# A helical minibinder against a helix-turn-helix protein

The starting design was a 64-residue minibinder with three helices. It laid the first and third against its target, a helix-turn-helix domain-containing protein from Actinomycetes.

Target sequence: MTTATARGPLTQDELLALPAAVDVETAGRAFGIGRTTAYALVRTDQFPCKVIRAGRTVRVVTEDMLRVLAITPGNGDGAGSSHPTPPAENSSHHQR

Starting design: SMISLRQARVFLGFAKKFAKKVGKERVRRKYEKFKKALEKAEKGGSLEELQRAKDELDEAIAAA

Modelled complex:
């Protein structure tokens, strides 16, 4: 017996397990879009993430996909954290 | 698996840009339906309805 339905958007766990760069079809699944749509968006520069052209191939950076999706690596259950967030000294000019 | 609310919000953004570029009524209608379904899902509405609206919009974009 298999849970063989592998279609559809990638889950958060699947996204966190991706290699550092992925092909366009896999990047499309990160956003729940079809292969044809993903390629069209990349070719027209409308894909929501930066793409890298390495020779004749096009790849999408996994870290950028996670950033666009607001997924924080290694923080899957951080919603229950109770530690105080250190305030930035100035929220407008300092990102640390 | 089903689309998450974050994935849907991101998709809404680039689907809006695409709908404006192509100017096709069918794409615009599916975009509006998806937008409404997302708003409902954010208030505790059906994720299944959201997924269906997403699939219809994706298909409309792929066909445009």

Helix 1 supplied most of the hydrophobic contact. Binder V10 sat against target F31, V68 and L69, and binder F14 against target F31, I33, L41 and P48, while binder R6 and Q7 hydrogen-bonded to the target backbone. Helix 3 ran past the target's G32–G34 loop to T37 in the following helix.

All structures and binding outcomes described here were predicted by computation, not observed in experiments. Each mutant was made from the best design so far, called the baseline, and compared with it.

## Helix 3 and the target's glycine-containing loop

The first mutant, I61Y, replaced a binder isoleucine that rested on target T37. The change was predicted to impair binding. The binder could no longer be placed reliably, so the new contacts were unknown, but a tyrosine ring may have been too bulky for the site.

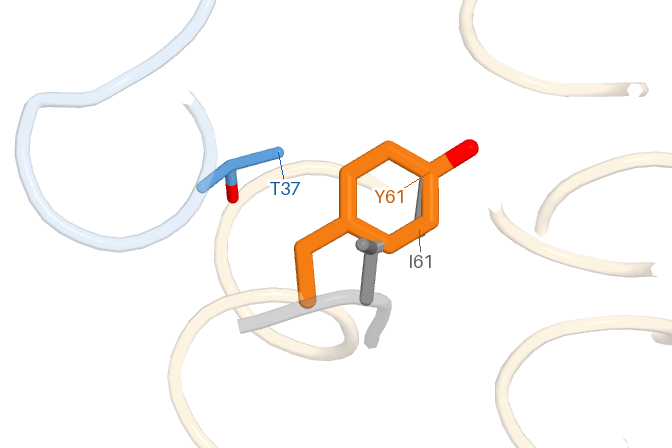
I61Y beside target T37, with the old side chain in gray, the new one in orange and the target in blue. Here and below, any dashes link polar atoms that lie close in one sampled model; the description keeps to bonds found in a majority of the models.

K54E and D58Y were made together. Binder K54 had hydrogen-bonded to the backbone of target G32, while D58 touched target I33 and bonded to the backbone of G34. The predicted effect was negative, and the binding mode became uncertain. Glutamate cannot donate a hydrogen bond as lysine does, and tyrosine is much larger than aspartate, so either change could have disturbed the hold on the loop.

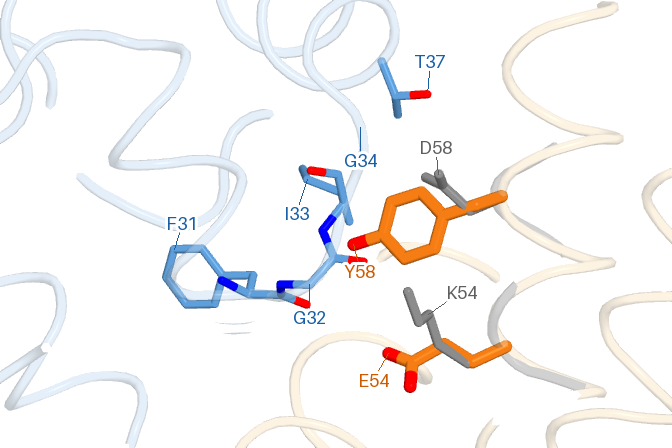
K54E and D58Y laid onto the earlier design's pose, near target F31–G34 and T37.

D58Y was then made alone, replacing the aspartate at target I33 and G34 while keeping binder K54. This mutant was expected to be a weaker binder. It too lacked a dependable pose, showing that the tyrosine was unfavorable even without K54E.

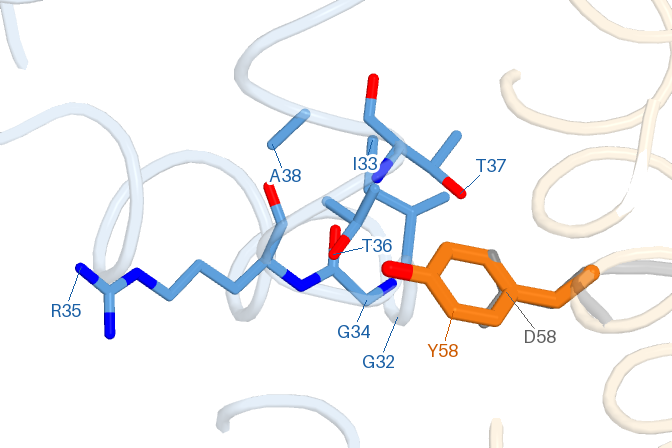
D58Y laid onto the earlier design's pose, beside target G32–A38.

K54I with D58F put hydrophobic side chains in place of those bonded to target G32 and G34. The pair was predicted to impair binding, and no clear arrangement emerged. Neither new side chain can form hydrogen bonds, which may have left the loop's backbone without polar partners.

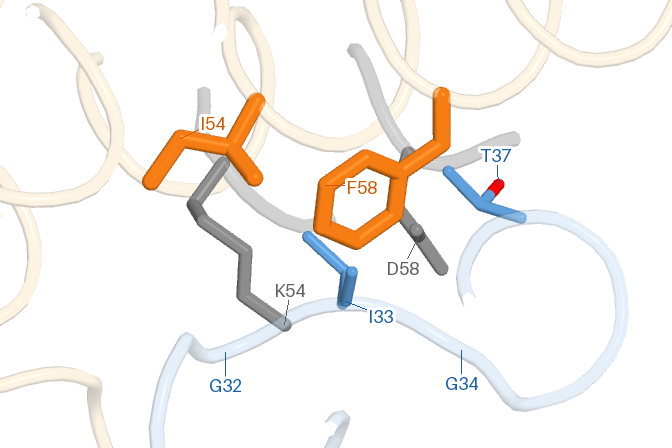
K54I and D58F with target G32, I33, G34 and T37.

## The surface around target I33 and T37

With the starting design still the baseline, F11L replaced a helix 1 phenylalanine that lay against target I33. The mutant was expected to be a much stronger binder and became the baseline. Leucine still met I33, and the backbone of binder A62 gained a hydrogen bond to target T37. The smaller side chain may have let the binder settle closer, helping a contact on another helix.

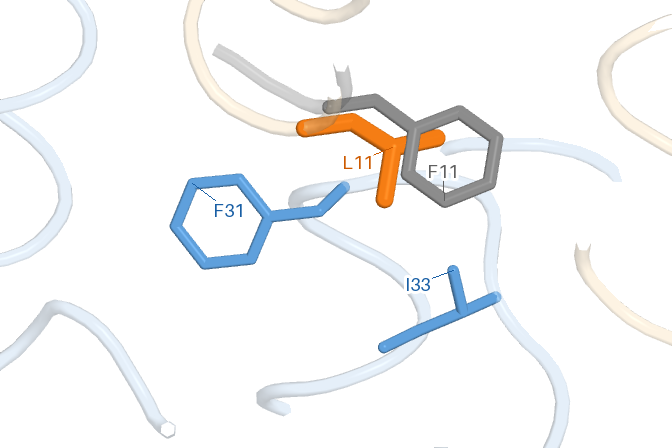
F11L beside target F31 and I33.

I61T put a smaller, polar residue in place of the isoleucine touching target T37. Its predicted effect was negative. Threonine still reached T37, but probably offered it less nonpolar surface.

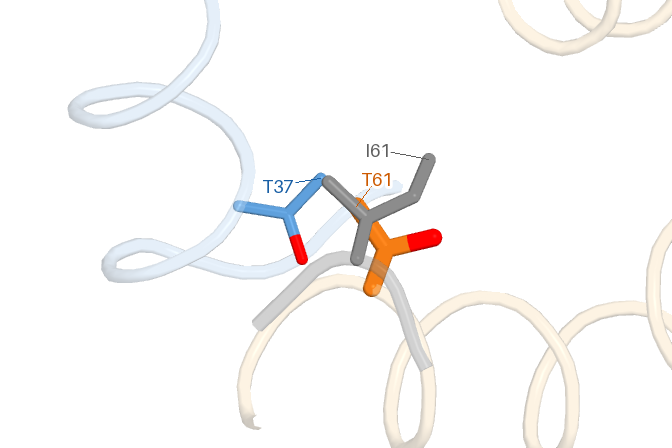
I61T beside target T37.

The next mutant combined Q7I and F18W. Binder Q7 had hydrogen-bonded to the backbone of target L10 and A30 and touched L69, and binder F18 had lain against target L41 and Q46. These changes were predicted to impair binding severely, leaving no trustworthy pose. The loss of glutamine's hydrogen bonds was a plausible cause, as was the bulk of tryptophan.

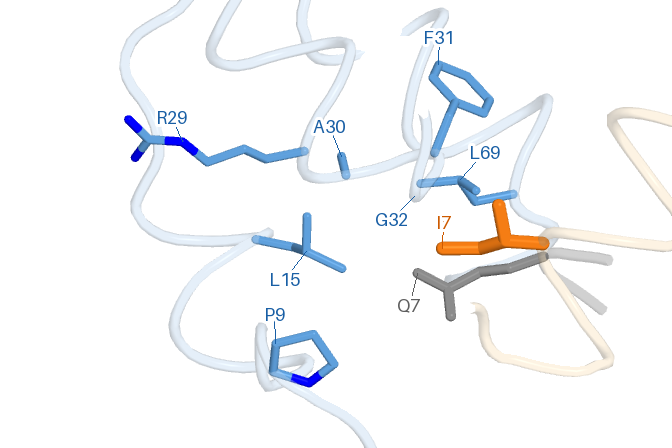
Q7I among target P9, L15, R29–G32 and L69.

K43R came with A62G. Binder K43, on helix 2, had no lasting contact with the target, whereas A62 touched target T36 and bonded through its backbone to T37. The predicted effect was positive, and both changes were carried forward. R43 likewise made no consistent contact, and G62 kept the backbone bond but lost the contact with T36. The contacts did not explain the gain, and neither change could be credited alone.

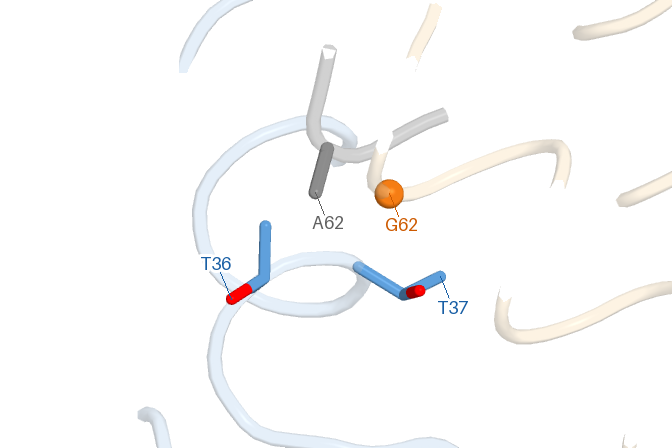
A62G beside target T36 and T37.

## The flanks at target Q46 and the G32–G34 loop

K17Y and F18Y altered neighbors on helix 1. K17 had only grazed target Q46, while F18 rested on target L41 and Q46. The result was expected to be a weaker binder. The tyrosines met the same target residues as their predecessors, leaving the reason unclear.

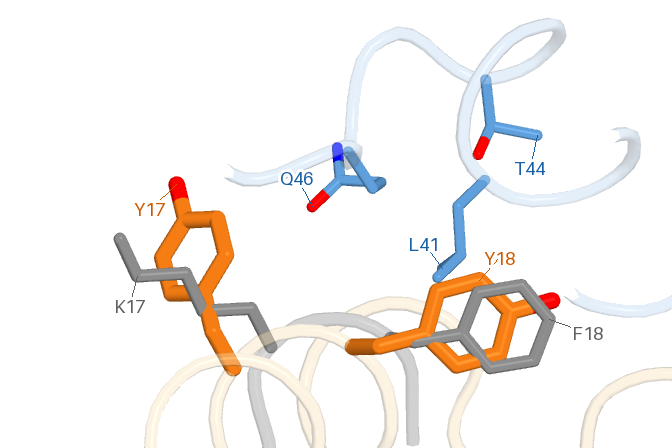
K17Y and F18Y with target L41, T44 and Q46.

On helix 3, K54V removed the lysine that touched target G32 and bonded to its backbone, and I61L reshaped the side chain against target T37. Together they were predicted to improve binding, and this mutant became the baseline. V54 only brushed G32, and L61 stayed on T37. Elsewhere, binder Q7 gained contact with target L69, and binder Q51 with target P9. A small shift in the binder's seating may have outweighed the lost hydrogen bond, though the two changes were not separated.

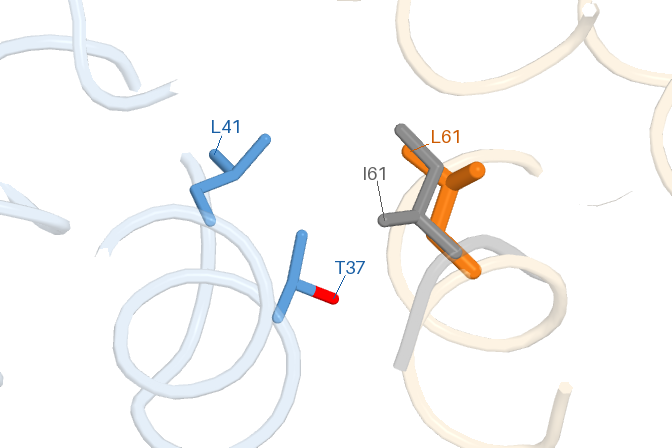
I61L with target T37 and L41.

D58N replaced a carboxylate with an amide of similar size. In this baseline, binder D58 touched target I33, hydrogen-bonded to the backbone of G34, and bonded to T37 through both its side chain and its backbone. The predicted effect was negative. Asparagine kept all these contacts, which suggested that their quality mattered: a charged carboxylate generally accepts hydrogen bonds more strongly than a neutral amide.

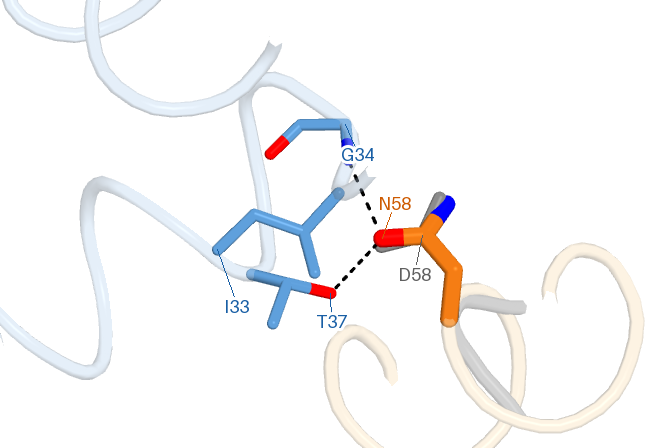
D58N with target I33, G34 and T37.

## The hydrophobic patch at target F31 and its surroundings

V10D and G62S were introduced together. Binder V10 had nestled among target F31, V68 and L69, and the G62 backbone had bonded to target T37. This mutant was expected to be a far weaker binder and could not be positioned with confidence. Burying a charge among hydrophobic residues was the likeliest cause, although the serine may have contributed.

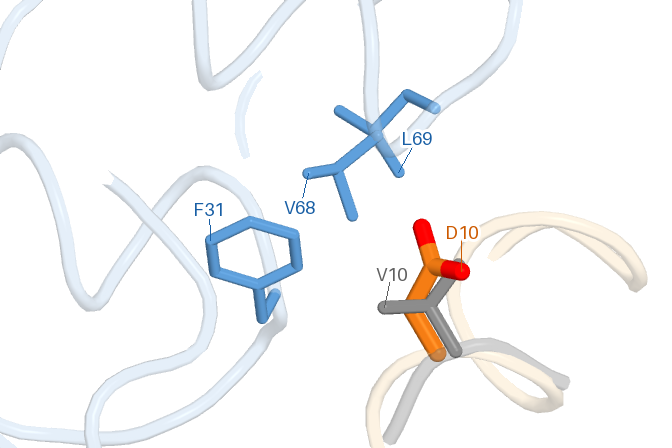
V10D laid onto the earlier design's pose, with target F31, V68 and L69.

R6K was paired with L11F. Binder R6 had bonded to the backbone of target L69 and lain along L69 and A70, while L11 lightly touched target F31 and I33. The combination was predicted to impair binding. K6 bonded to the backbone of target A70 instead and lost arginine's packing, F11 pressed on target I33, and binder K21 gained contact with target T44. Either the lost packing or the restored ring could have been responsible.

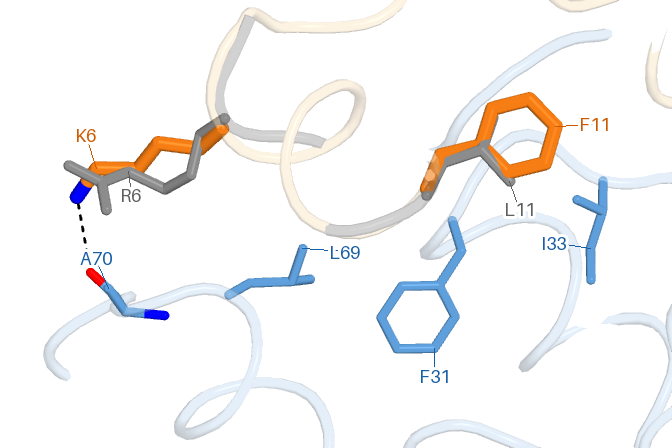
R6K and L11F with target F31, I33, L69 and A70.

Q51F and L61R changed the helix 3 residues that touched target P9 and T37, respectively. The predicted effect was strongly negative, with no well-defined complex. A long, charged arginine may have fitted poorly where aliphatic residues had served, but the part played by Q51F was unknown.

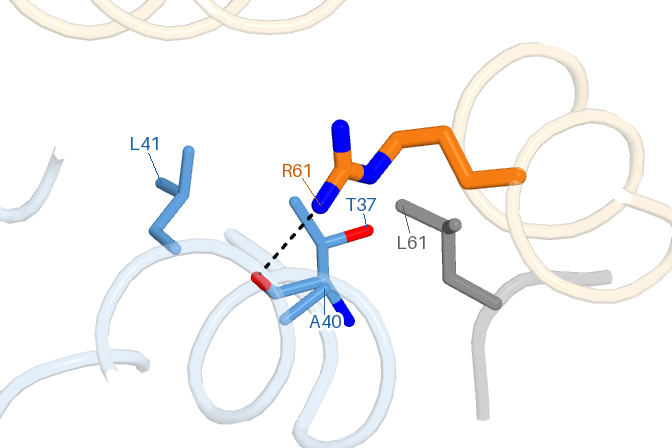
L61R near target T37, A40 and L41.

L11F alone replaced the leucine that skimmed target F31 and I33. The reversion was predicted to impair binding. Phenylalanine made firmer contact with I33, so closer contact at one residue did not make a better interface. As the earlier F11L mutant had suggested, the ring may have hindered the fit elsewhere.

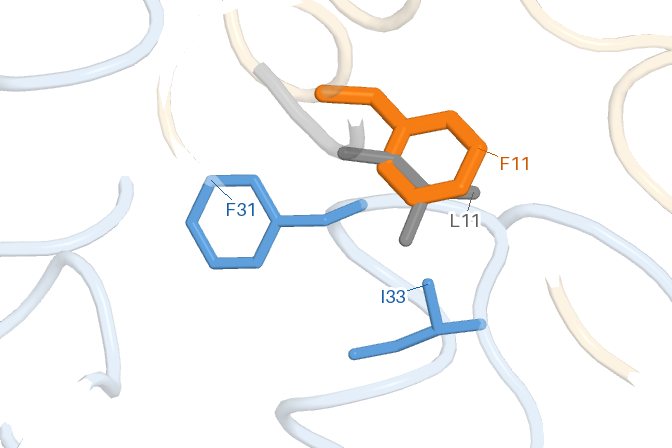
L11F beside target F31 and I33.

## Contacts from target I33 to Q46

D58Q placed a longer, neutral side chain where aspartate touched target I33 and hydrogen-bonded to G34 and T37. The mutant was expected to be a much weaker binder, and its placement was unresolved. Like asparagine, glutamine lacked the charge, and its extra length probably also spoiled the hydrogen-bond geometry.

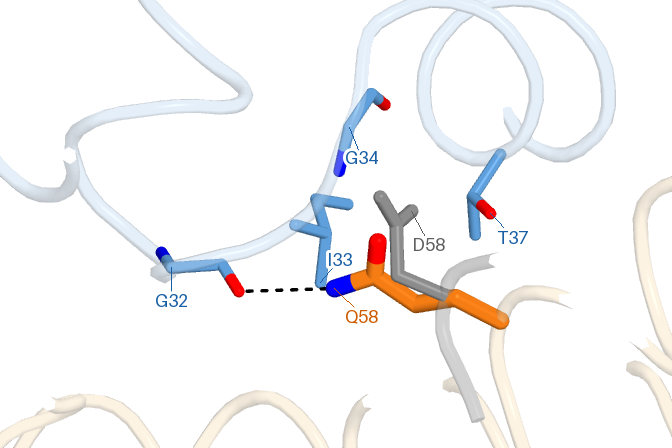
D58Q with target G32, I33, G34 and T37.

K21R exchanged the helix 1 lysine resting on target Q46 for another basic residue. Predicted binding was essentially unchanged, and the baseline kept its lysine. Arginine hydrogen-bonded to the backbone of target T44 instead, apparently an even trade.

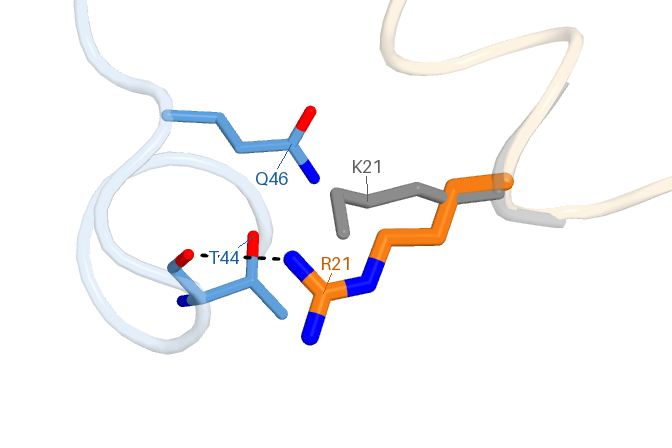
K21R with target T44 and Q46.

L11I and K17L altered two binder residues in faint contact with the target, L11 with F31 and I33, and K17 with Q46. The pair was predicted to impair binding greatly. I11 sat against target I33, L17 still only grazed Q46, and binder Q51 lost its contact with target P9. Isoleucine branches close to the backbone and may have shifted the binder, but an effect of K17L could not be excluded.

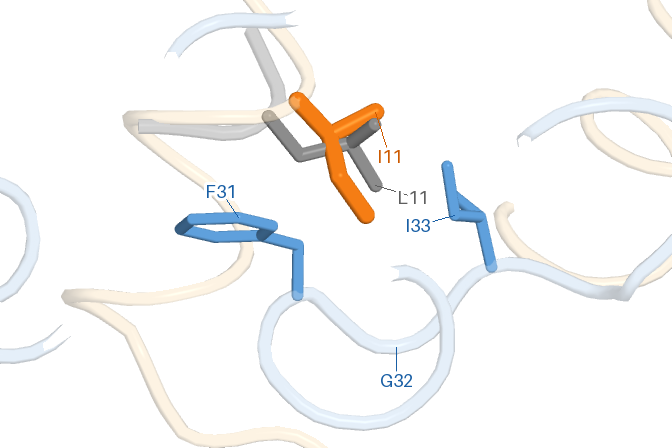
L11I with target F31, G32 and I33.

## The interface as a whole

The best design carried F11L, K43R, K54V, I61L and A62G, and was expected to be a much stronger binder than the starting design.

Final design: SMISLRQARVLLGFAKKFAKKVGKERVRRKYEKFKKALEKAERGGSLEELQRAVDELDEALGAA

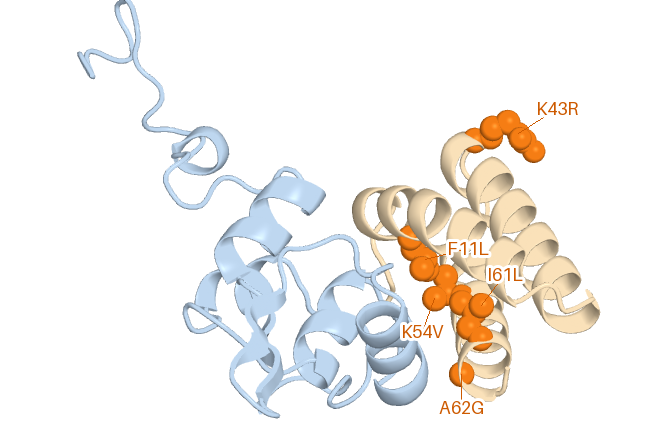
The final complex, with the target in pale blue, the binder in pale orange and the side chains that differ from the start as orange spheres.

On helix 1, the predictions favored a hydrophobic face: binder V10 against target F31, V68 and L69, F14 against target F31, I33, L41 and P48, and F18 against target A40, L41, T44 and Q46. Beside this face, binder R6 and Q7 supplied hydrogen bonds to the target backbone. F14 was never varied, and the others changed only in pairs, so their individual roles were inferred. The evidence was more direct at position 11, where leucine was preferred to phenylalanine. At position 21, lysine and arginine served about equally.

On helix 3, the predictions favored a short, negatively charged aspartate at position 58, bonded to target G34 and T37, and a medium-sized aliphatic residue at position 61. Valine at 54 and glycine at 62 each belonged to a favorable pair. The designs predicted to fare worse had an amide or aromatic side chain at 58, a polar, aromatic or charged one at 61, or, alongside other changes, a charge at 10 or isoleucine at 7 or 11. Overall, the predictions favored nonpolar side chains sized to fit the target's hydrophobic surface, flanked by polar groups placed to meet its exposed backbone.